The target is a bacterial mRNA interferase: MKTFQCAQIWLVNFDPSFGHEYQKIRPALIIQHEDYIASGNLLTVIPISSQIVNPSELDILITANSRNRLMKNSLLKTKQISSFDKKRFIKLIGRADSEIMAKMNSHLQRFICGK

The starting binder is a nanobody: QVQLQESGGGLVQPGGSLRLSCAASGFTFSDTIDSWVRQAPGEGREWVSTIIGSDGYTYYADSVKGRFTIARDNVKNTLYLLMDSLKSDDTAVYYCARQDIADFDFGYWGQGTQVTVSS

The predicted pose of the binder on its target:
Amino acid sequence: MKTFQCAQIWLVNFDPSFGHEYQKIRPALIIQHEDYIASGNLLTVIPISSQIVNPSELDILITANSRNRLMKNSLLKTKQISSFDKKRFIKLIGRADSEIMAKMNSHLQRFICGK
Amino acid sequence: QVQLQESGGGLVQPGGSLRLSCAASGFTFSDTIDSWVRQAPGEGREWVSTIIGSDGYTYYADSVKGRFTIARDNVKNTLYLLMDSLKSDDTAVYYCARQDIADFDFGYWGQGTQVTVSS
Repeated sequence: MKTFQCAQIWLVNFDPSFGHEYQKIRPALIIQHEDYIASGNLLTVIPISSQIVNPSELDILITANSRNRLMKNSLLKTKQISSFDKKRFIKLIGRADSEIMAKMNSHLQRFICGK
Repeated sequence: QVQLQESGGGLVQPGGSLRLSCAASGFTFSDTIDSWVRQAPGEGREWVSTIIGSDGYTYYADSVKGRFTIARDNVKNTLYLLMDSLKSDDTAVYYCARQDIADFDFGYWGQGTQVTVSS
């Protein structure tokens, strides 16, 4: 049984595809608060891209390190927030540090509609 | 330059077995994410199984778990899918795919091999 926690980075199966396109598997950061993880079938995540050129306004650079275990510097694609079934989660890679989580929260507050 | 070539498909009766092979050529990655994906006529692609990294962590779709086994021979640079207890619902073109684990936005696809399960 897989155990999920906020701030974990997992390899996730992102899409069924139409036609002949390969289904993308990429790292994603779990941003769902601990209190809401166990009770449902879905997890809210932000995908990570290995393409770091031309970042968008709210992207966050993640420097690869031993805790996140990304193999190269990557971008957290904050505006591409998604909710996925737990069955899409393949393998735990690592964990984002508190600095990345704080920056992510700040960028999300600017992105999502509220007051 | 880089090629993935599937083989081993064919016609088989329900309950039968097949082994698919995917030969990789033109380059080697130190670590890769290798997958099997299938597409039935008139349907979208369905992910089947993945094997990750040099330690070979494996992951399966629920529809094939317990019946299919993914394996990799790093010396021959060949990916396998061992299919047992085949059902008519397994009829599809099976594709192999490879991603670089470090630069995961890039990947490669094979040409596909047909598997037909019919009485």

Residues are numbered sequentially along each chain, not by an antibody scheme. The site lies mostly on target strands and loops. The binder's CDR1 and CDR2 cover the target's hydrophobic L11, I25 and I90, beside K87 and K91, while CDR3 meets R26, P27, I48 to Q51, M71 and K72. All structures and outcomes here come from comparing computed models, not from measurement.

Round 1 applies T50I+Y57F+F104W+G107Q. Binder T50 touches target I25, Y57 meets I90 and K91, F104 lies against R26, P27 and I48 to S50, and G107 has no steady partner. Together, the changes increase predicted affinity and are carried forward. I50 adds target I90, W104 adds L70 and Q107 reaches K24, although binder positions 57 and 105 lose backbone hydrogen bonds. Greater hydrophobic burial may outweigh those losses, but no change is isolated.

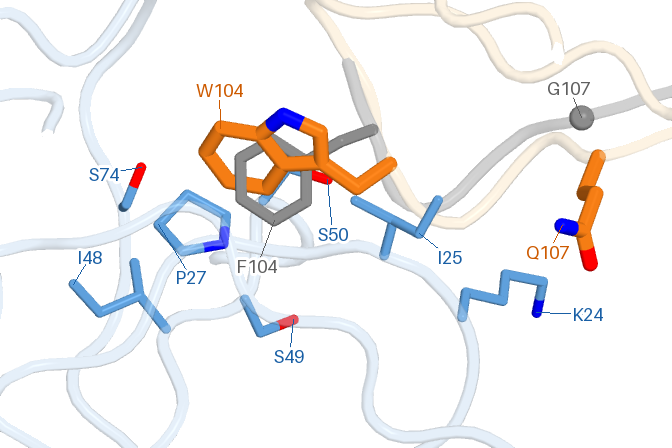
F104W+G107Q near target K24, P27 and I48 to S50, with old side chains gray, new ones orange and target residues blue. In every panel, a dashed line is a polar contact in that particular model; the description keeps to bonds found in a majority of the models.

Round 2 applies G56D+W104F+Q107L. Binder G56 has no steady contact, W104 spans the patch around target P27, and Q107 touches K24. As a result, predicted affinity falls sharply. The variant cannot be placed reliably, so contacts offer no explanation.

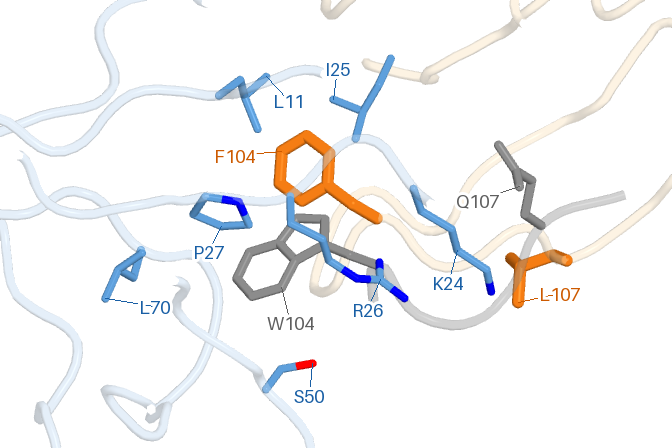
W104F+Q107L near target K24, R26, P27 and L70.

Round 3 applies Y59W to a binder tyrosine that touches target I90 and hydrogen-bonds to the K87 backbone. The modelled complex is about equally stable, and Y59 stays. Tryptophan loses the bond but keeps I90, suggesting that another aromatic ring can serve.

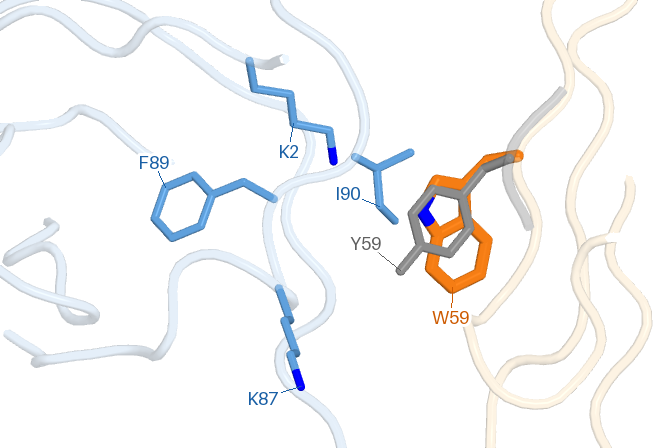
Y59W near target K87 and I90.

Round 4 applies D103H. Binder D103 hydrogen-bonds to target S50 and Q51 and forms a salt bridge with K72. The variant is predicted to bind much the same and is not kept. Histidine retains only a hydrogen bond to K72, so the aspartate's interactions may barely repay the cost of shedding water.

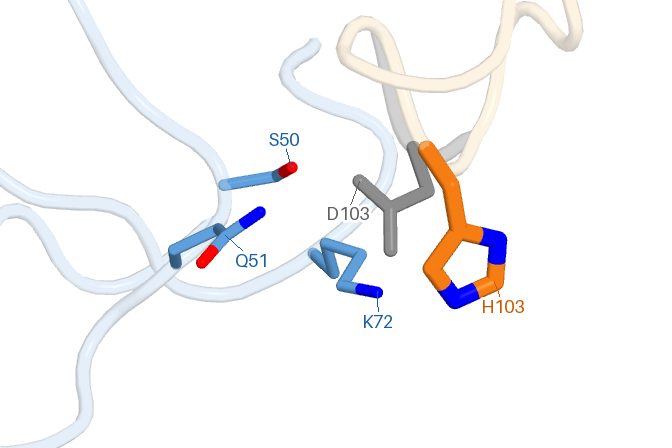
D103H near target S50, Q51 and K72.

Round 5 applies Y59F, removing the hydroxyl from the binder ring beside target K87 and I90. Of the running best and the variant, neither is predicted to be the better binder, so Y59 remains. Phenylalanine still touches I90, again suggesting that the K87 bond is dispensable.

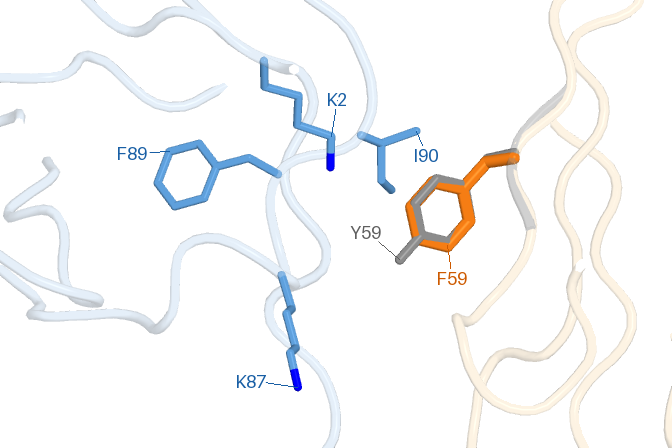
Y59F near target K87 and I90.

Round 6 applies I50V+Y59N+Q99Y+D105E. Binder I50 touches target I25 and I90, Y59 meets K87 and I90, Q99 bonds to the I25 backbone, and D105 engages K24, R26 and Q51. In predicted binding, the variant is inferior to the running best. Y99 and E105 preserve their predecessors' contacts, but V50 only grazes I90, and N59 bonds to its backbone instead of covering it. Thinner hydrophobic packing is a plausible cause.

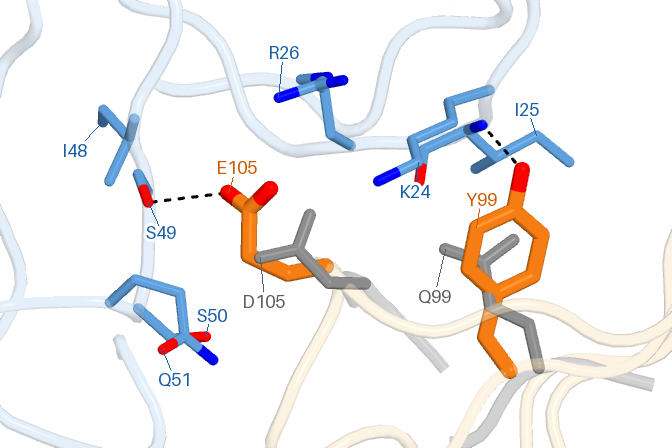
Q99Y+D105E near target K24, I25, R26 and S49.

Round 7 applies I101L, where the binder's isoleucine only brushes target M71. The change increases predicted affinity and is kept. Leucine rests more fully against M71, and binder I52 gains contact with target K91. Branching farther from the backbone probably helps leucine reach the methionine.

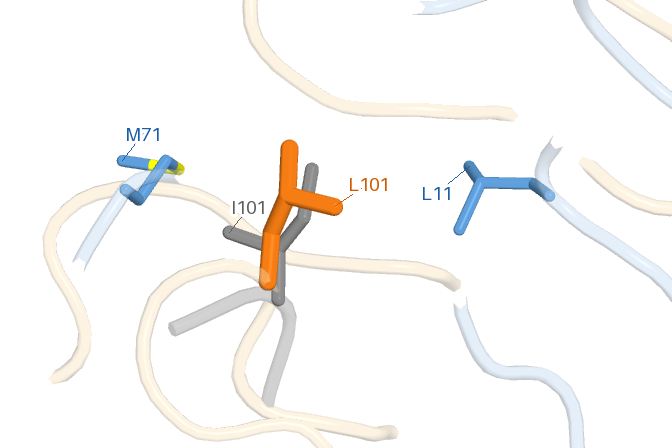
I101L near target L11 and M71.

Round 8 applies I33Y+A102L+D103Y+F106I. Binder I33 touches target L11 and I25, A102 meets M71, D103 engages S50, Q51 and K72, and F106 grazes Q51. As a result, computed affinity drops steeply. No dependable arrangement emerges. The larger residues at 33, 102 and 103 may crowd the interface, but this is conjecture.

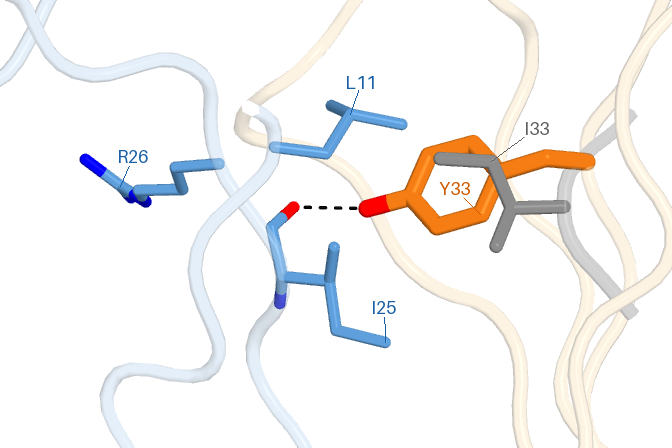
I33Y near target L11, I25 and R26.

Round 9 applies I50N+D55G+F57E+A102N. Binder I50 and F57 together cover target I25, I90 and K91, D55 pairs with K91, and A102 touches M71. Following these changes, the predicted complex is far less stable. Its geometry is uncertain, but polar replacements probably suit these nonpolar surfaces poorly, and glycine cannot form a salt bridge.

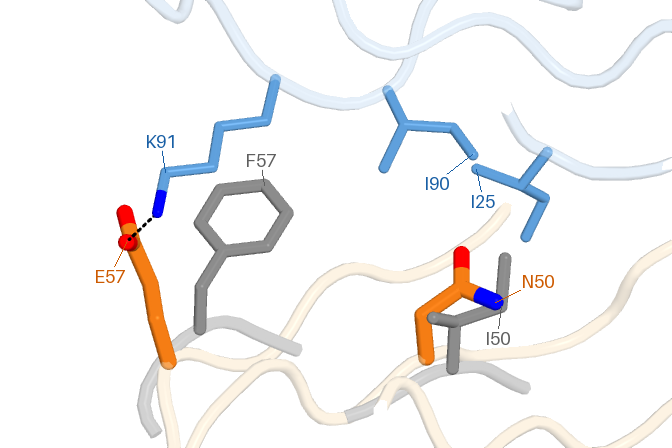
I50N+F57E near target I25, I90 and K91.

Round 10 applies Y59V, where the binder's tyrosine now contacts only target I90. The change is predicted to make it bind much worse. Valine also touches I90, so contacts alone do not explain the drop. Since tryptophan and phenylalanine are tolerated, the position seems to need a broad aromatic surface.

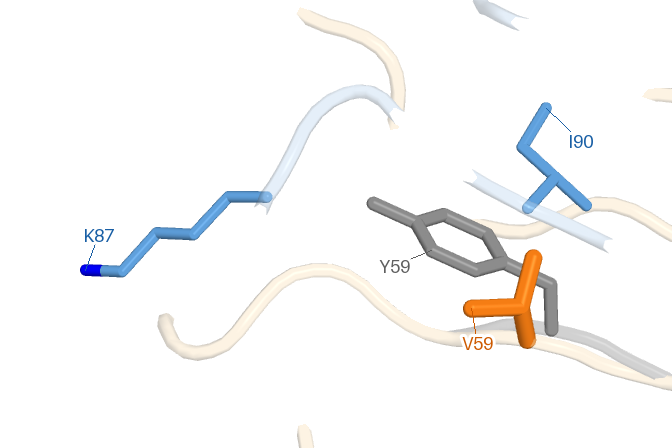
Y59V near target K87 and I90.

Round 11 applies I50T, reverting the binder isoleucine that touches target I25 and I90. Of the two designs, the better predicted binder is the running best. Threonine keeps I25 but loses I90. This isolates one change from round 1 and suggests that spanning both target isoleucines matters, consistent with the valine in round 6.

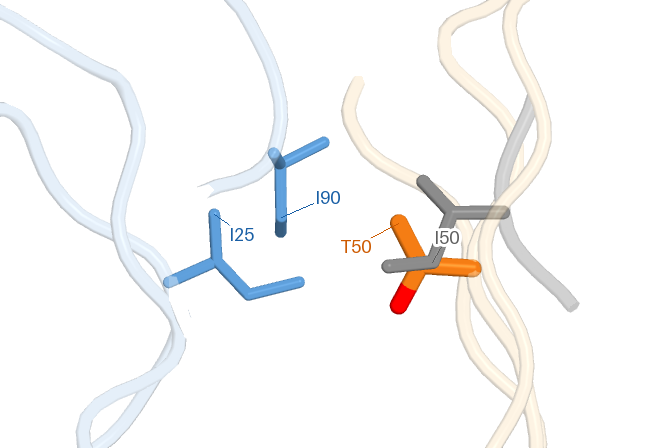
I50T near target I25 and I90.

Round 12 applies I33F+Y59E+A102Y+D105W. Binder I33 touches target L11 and I25, Y59 meets I90, A102 meets M71, and D105 bonds to K24 and R26. In modelled binding, the variant is far inferior to the running best. E59 gains a salt bridge to target K2 and Y102 reaches K72, but F33 loses I25, W105 merely skims Q51, and I50 leaves I90. Losing the R26 salt bridge along with hydrophobic packing probably outweighs the gains.

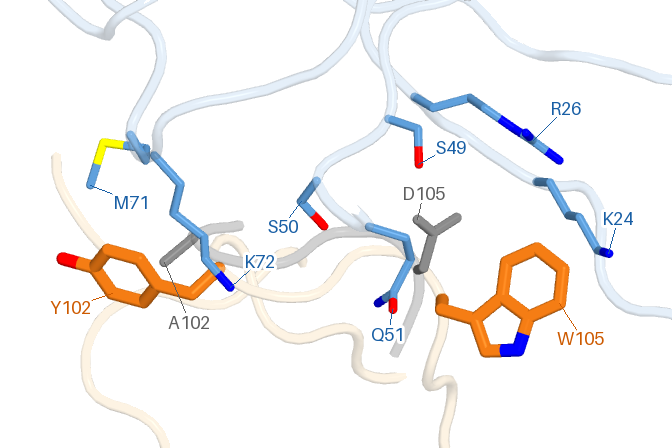
A102Y+D105W near target R26, Q51, M71 and K72.

Round 13 applies I33V+I50Y+F57Y to binder residues that together cover target L11, I25, I90 and K91. The changes greatly decrease predicted affinity, and no trustworthy placement is found. Since the starting design accommodates Y57, suspicion falls more on the bulky Y50 or the shortened V33.

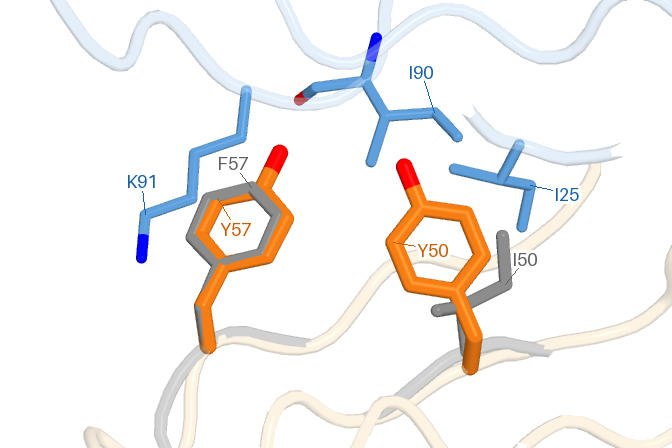
I50Y+F57Y, laid onto the earlier design's pose, near target I25, I90 and K91.

Round 14 applies S35G+I52M+D105K. Binder S35 grazes target I25, I52 touches K91, and D105 bonds to K24 and pairs with R26. As a result, expected affinity falls markedly. The binder shifts: G35 has no steady contact, M52 adds target L11, and K105 touches only Q51. Repulsion between the new lysine and R26 is a likely contributor.

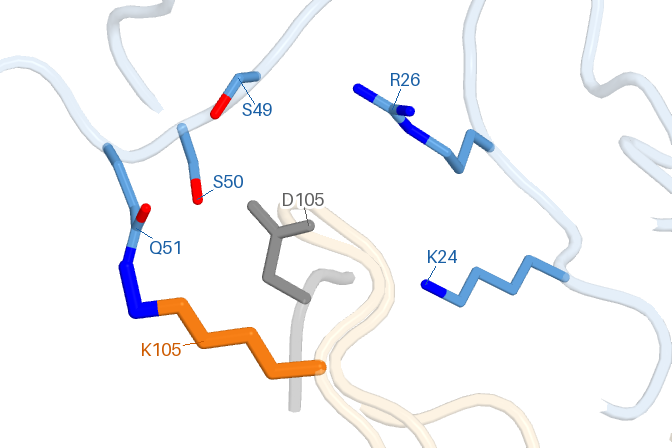
D105K near target K24, R26 and Q51.

Round 15 applies F29S+D31N+F106I. Binder F29 has no steady contact, while D31 and F106 lightly touch target M71 and Q51, respectively. The modelled complex is more stable, and the changes are kept. S29 still lacks a partner, N31 brushes M71 and I106 grazes K24. Binder W104 gains target K72 and D105 bonds to the Q51 backbone, while L101 and A102 leave M71. The benefit may be indirect, through a resettling of CDR3.

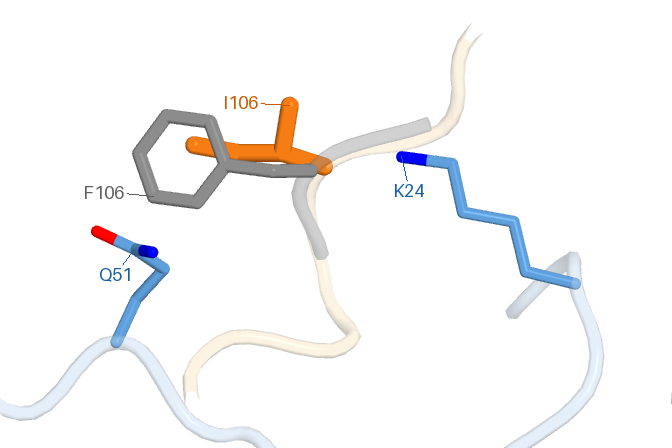
F106I near target K24 and Q51.

Round 16 applies N31S+I33V+I50T+D105P. Binder N31 brushes target M71, I33 and I50 cover L11, I25 and I90, and D105 bonds to K24, R26 and S49 to Q51. The variant is predicted to bind far worse. Its placement is unresolved, but proline lacks both the carboxylate and the backbone NH of aspartate, which plausibly compounds the cost of I50T.

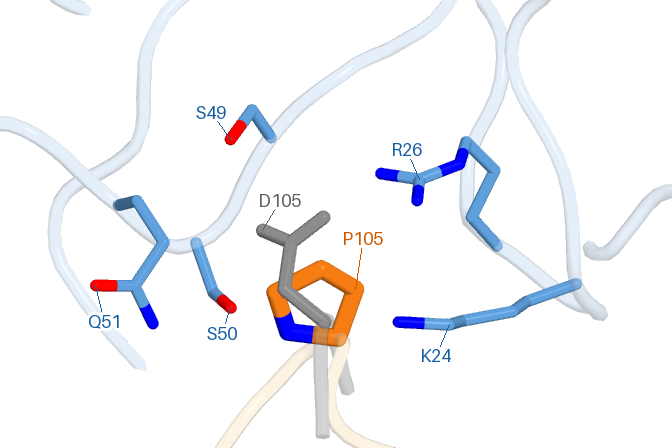
D105P, laid onto the earlier design's pose, near target K24, R26 and S49 to Q51.

The best design overall comes from round 15, carries F29S+D31N+T50I+Y57F+I101L+F104W+F106I+G107Q, and is predicted to bind far better than the start: QVQLQESGGGLVQPGGSLRLSCAASGFTSSNTIDSWVRQAPGEGREWVSIIIGSDGFTYYADSVKGRFTIARDNVKNTLYLLMDSLKSDDTAVYYCARQDLADWDIQYWGQGTQVTVSS

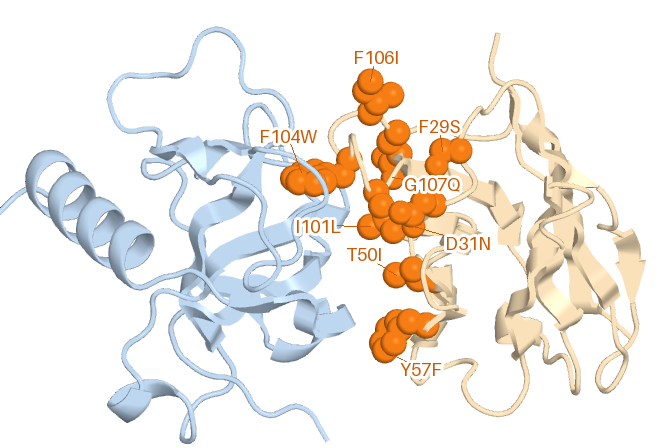
The whole final complex, with the target pale blue, the binder pale orange and side chains that differ from the start as orange spheres.

The predictions favor a binder that covers target L11, I25 and I90 with closely fitting nonpolar side chains, here I33, I50, F57 and Y59, with D55 pairing with K91 at the edge. Single changes support isoleucine at 50 and an aromatic ring at 59. In CDR3, the favored design sets W104 against the target surface around P27 and I48, and an acidic D105 between R26 and S49 to Q51, though the evidence for both comes from combined changes. Leucine is preferred to isoleucine at 101, even if its M71 contact does not persist, and 103 tolerates histidine. The predictions disfavor valine at 59 and threonine at 50 and, less certainly, resizing 33 or 50, putting polar groups on the hydrophobic patch, or removing the negative charge at 105.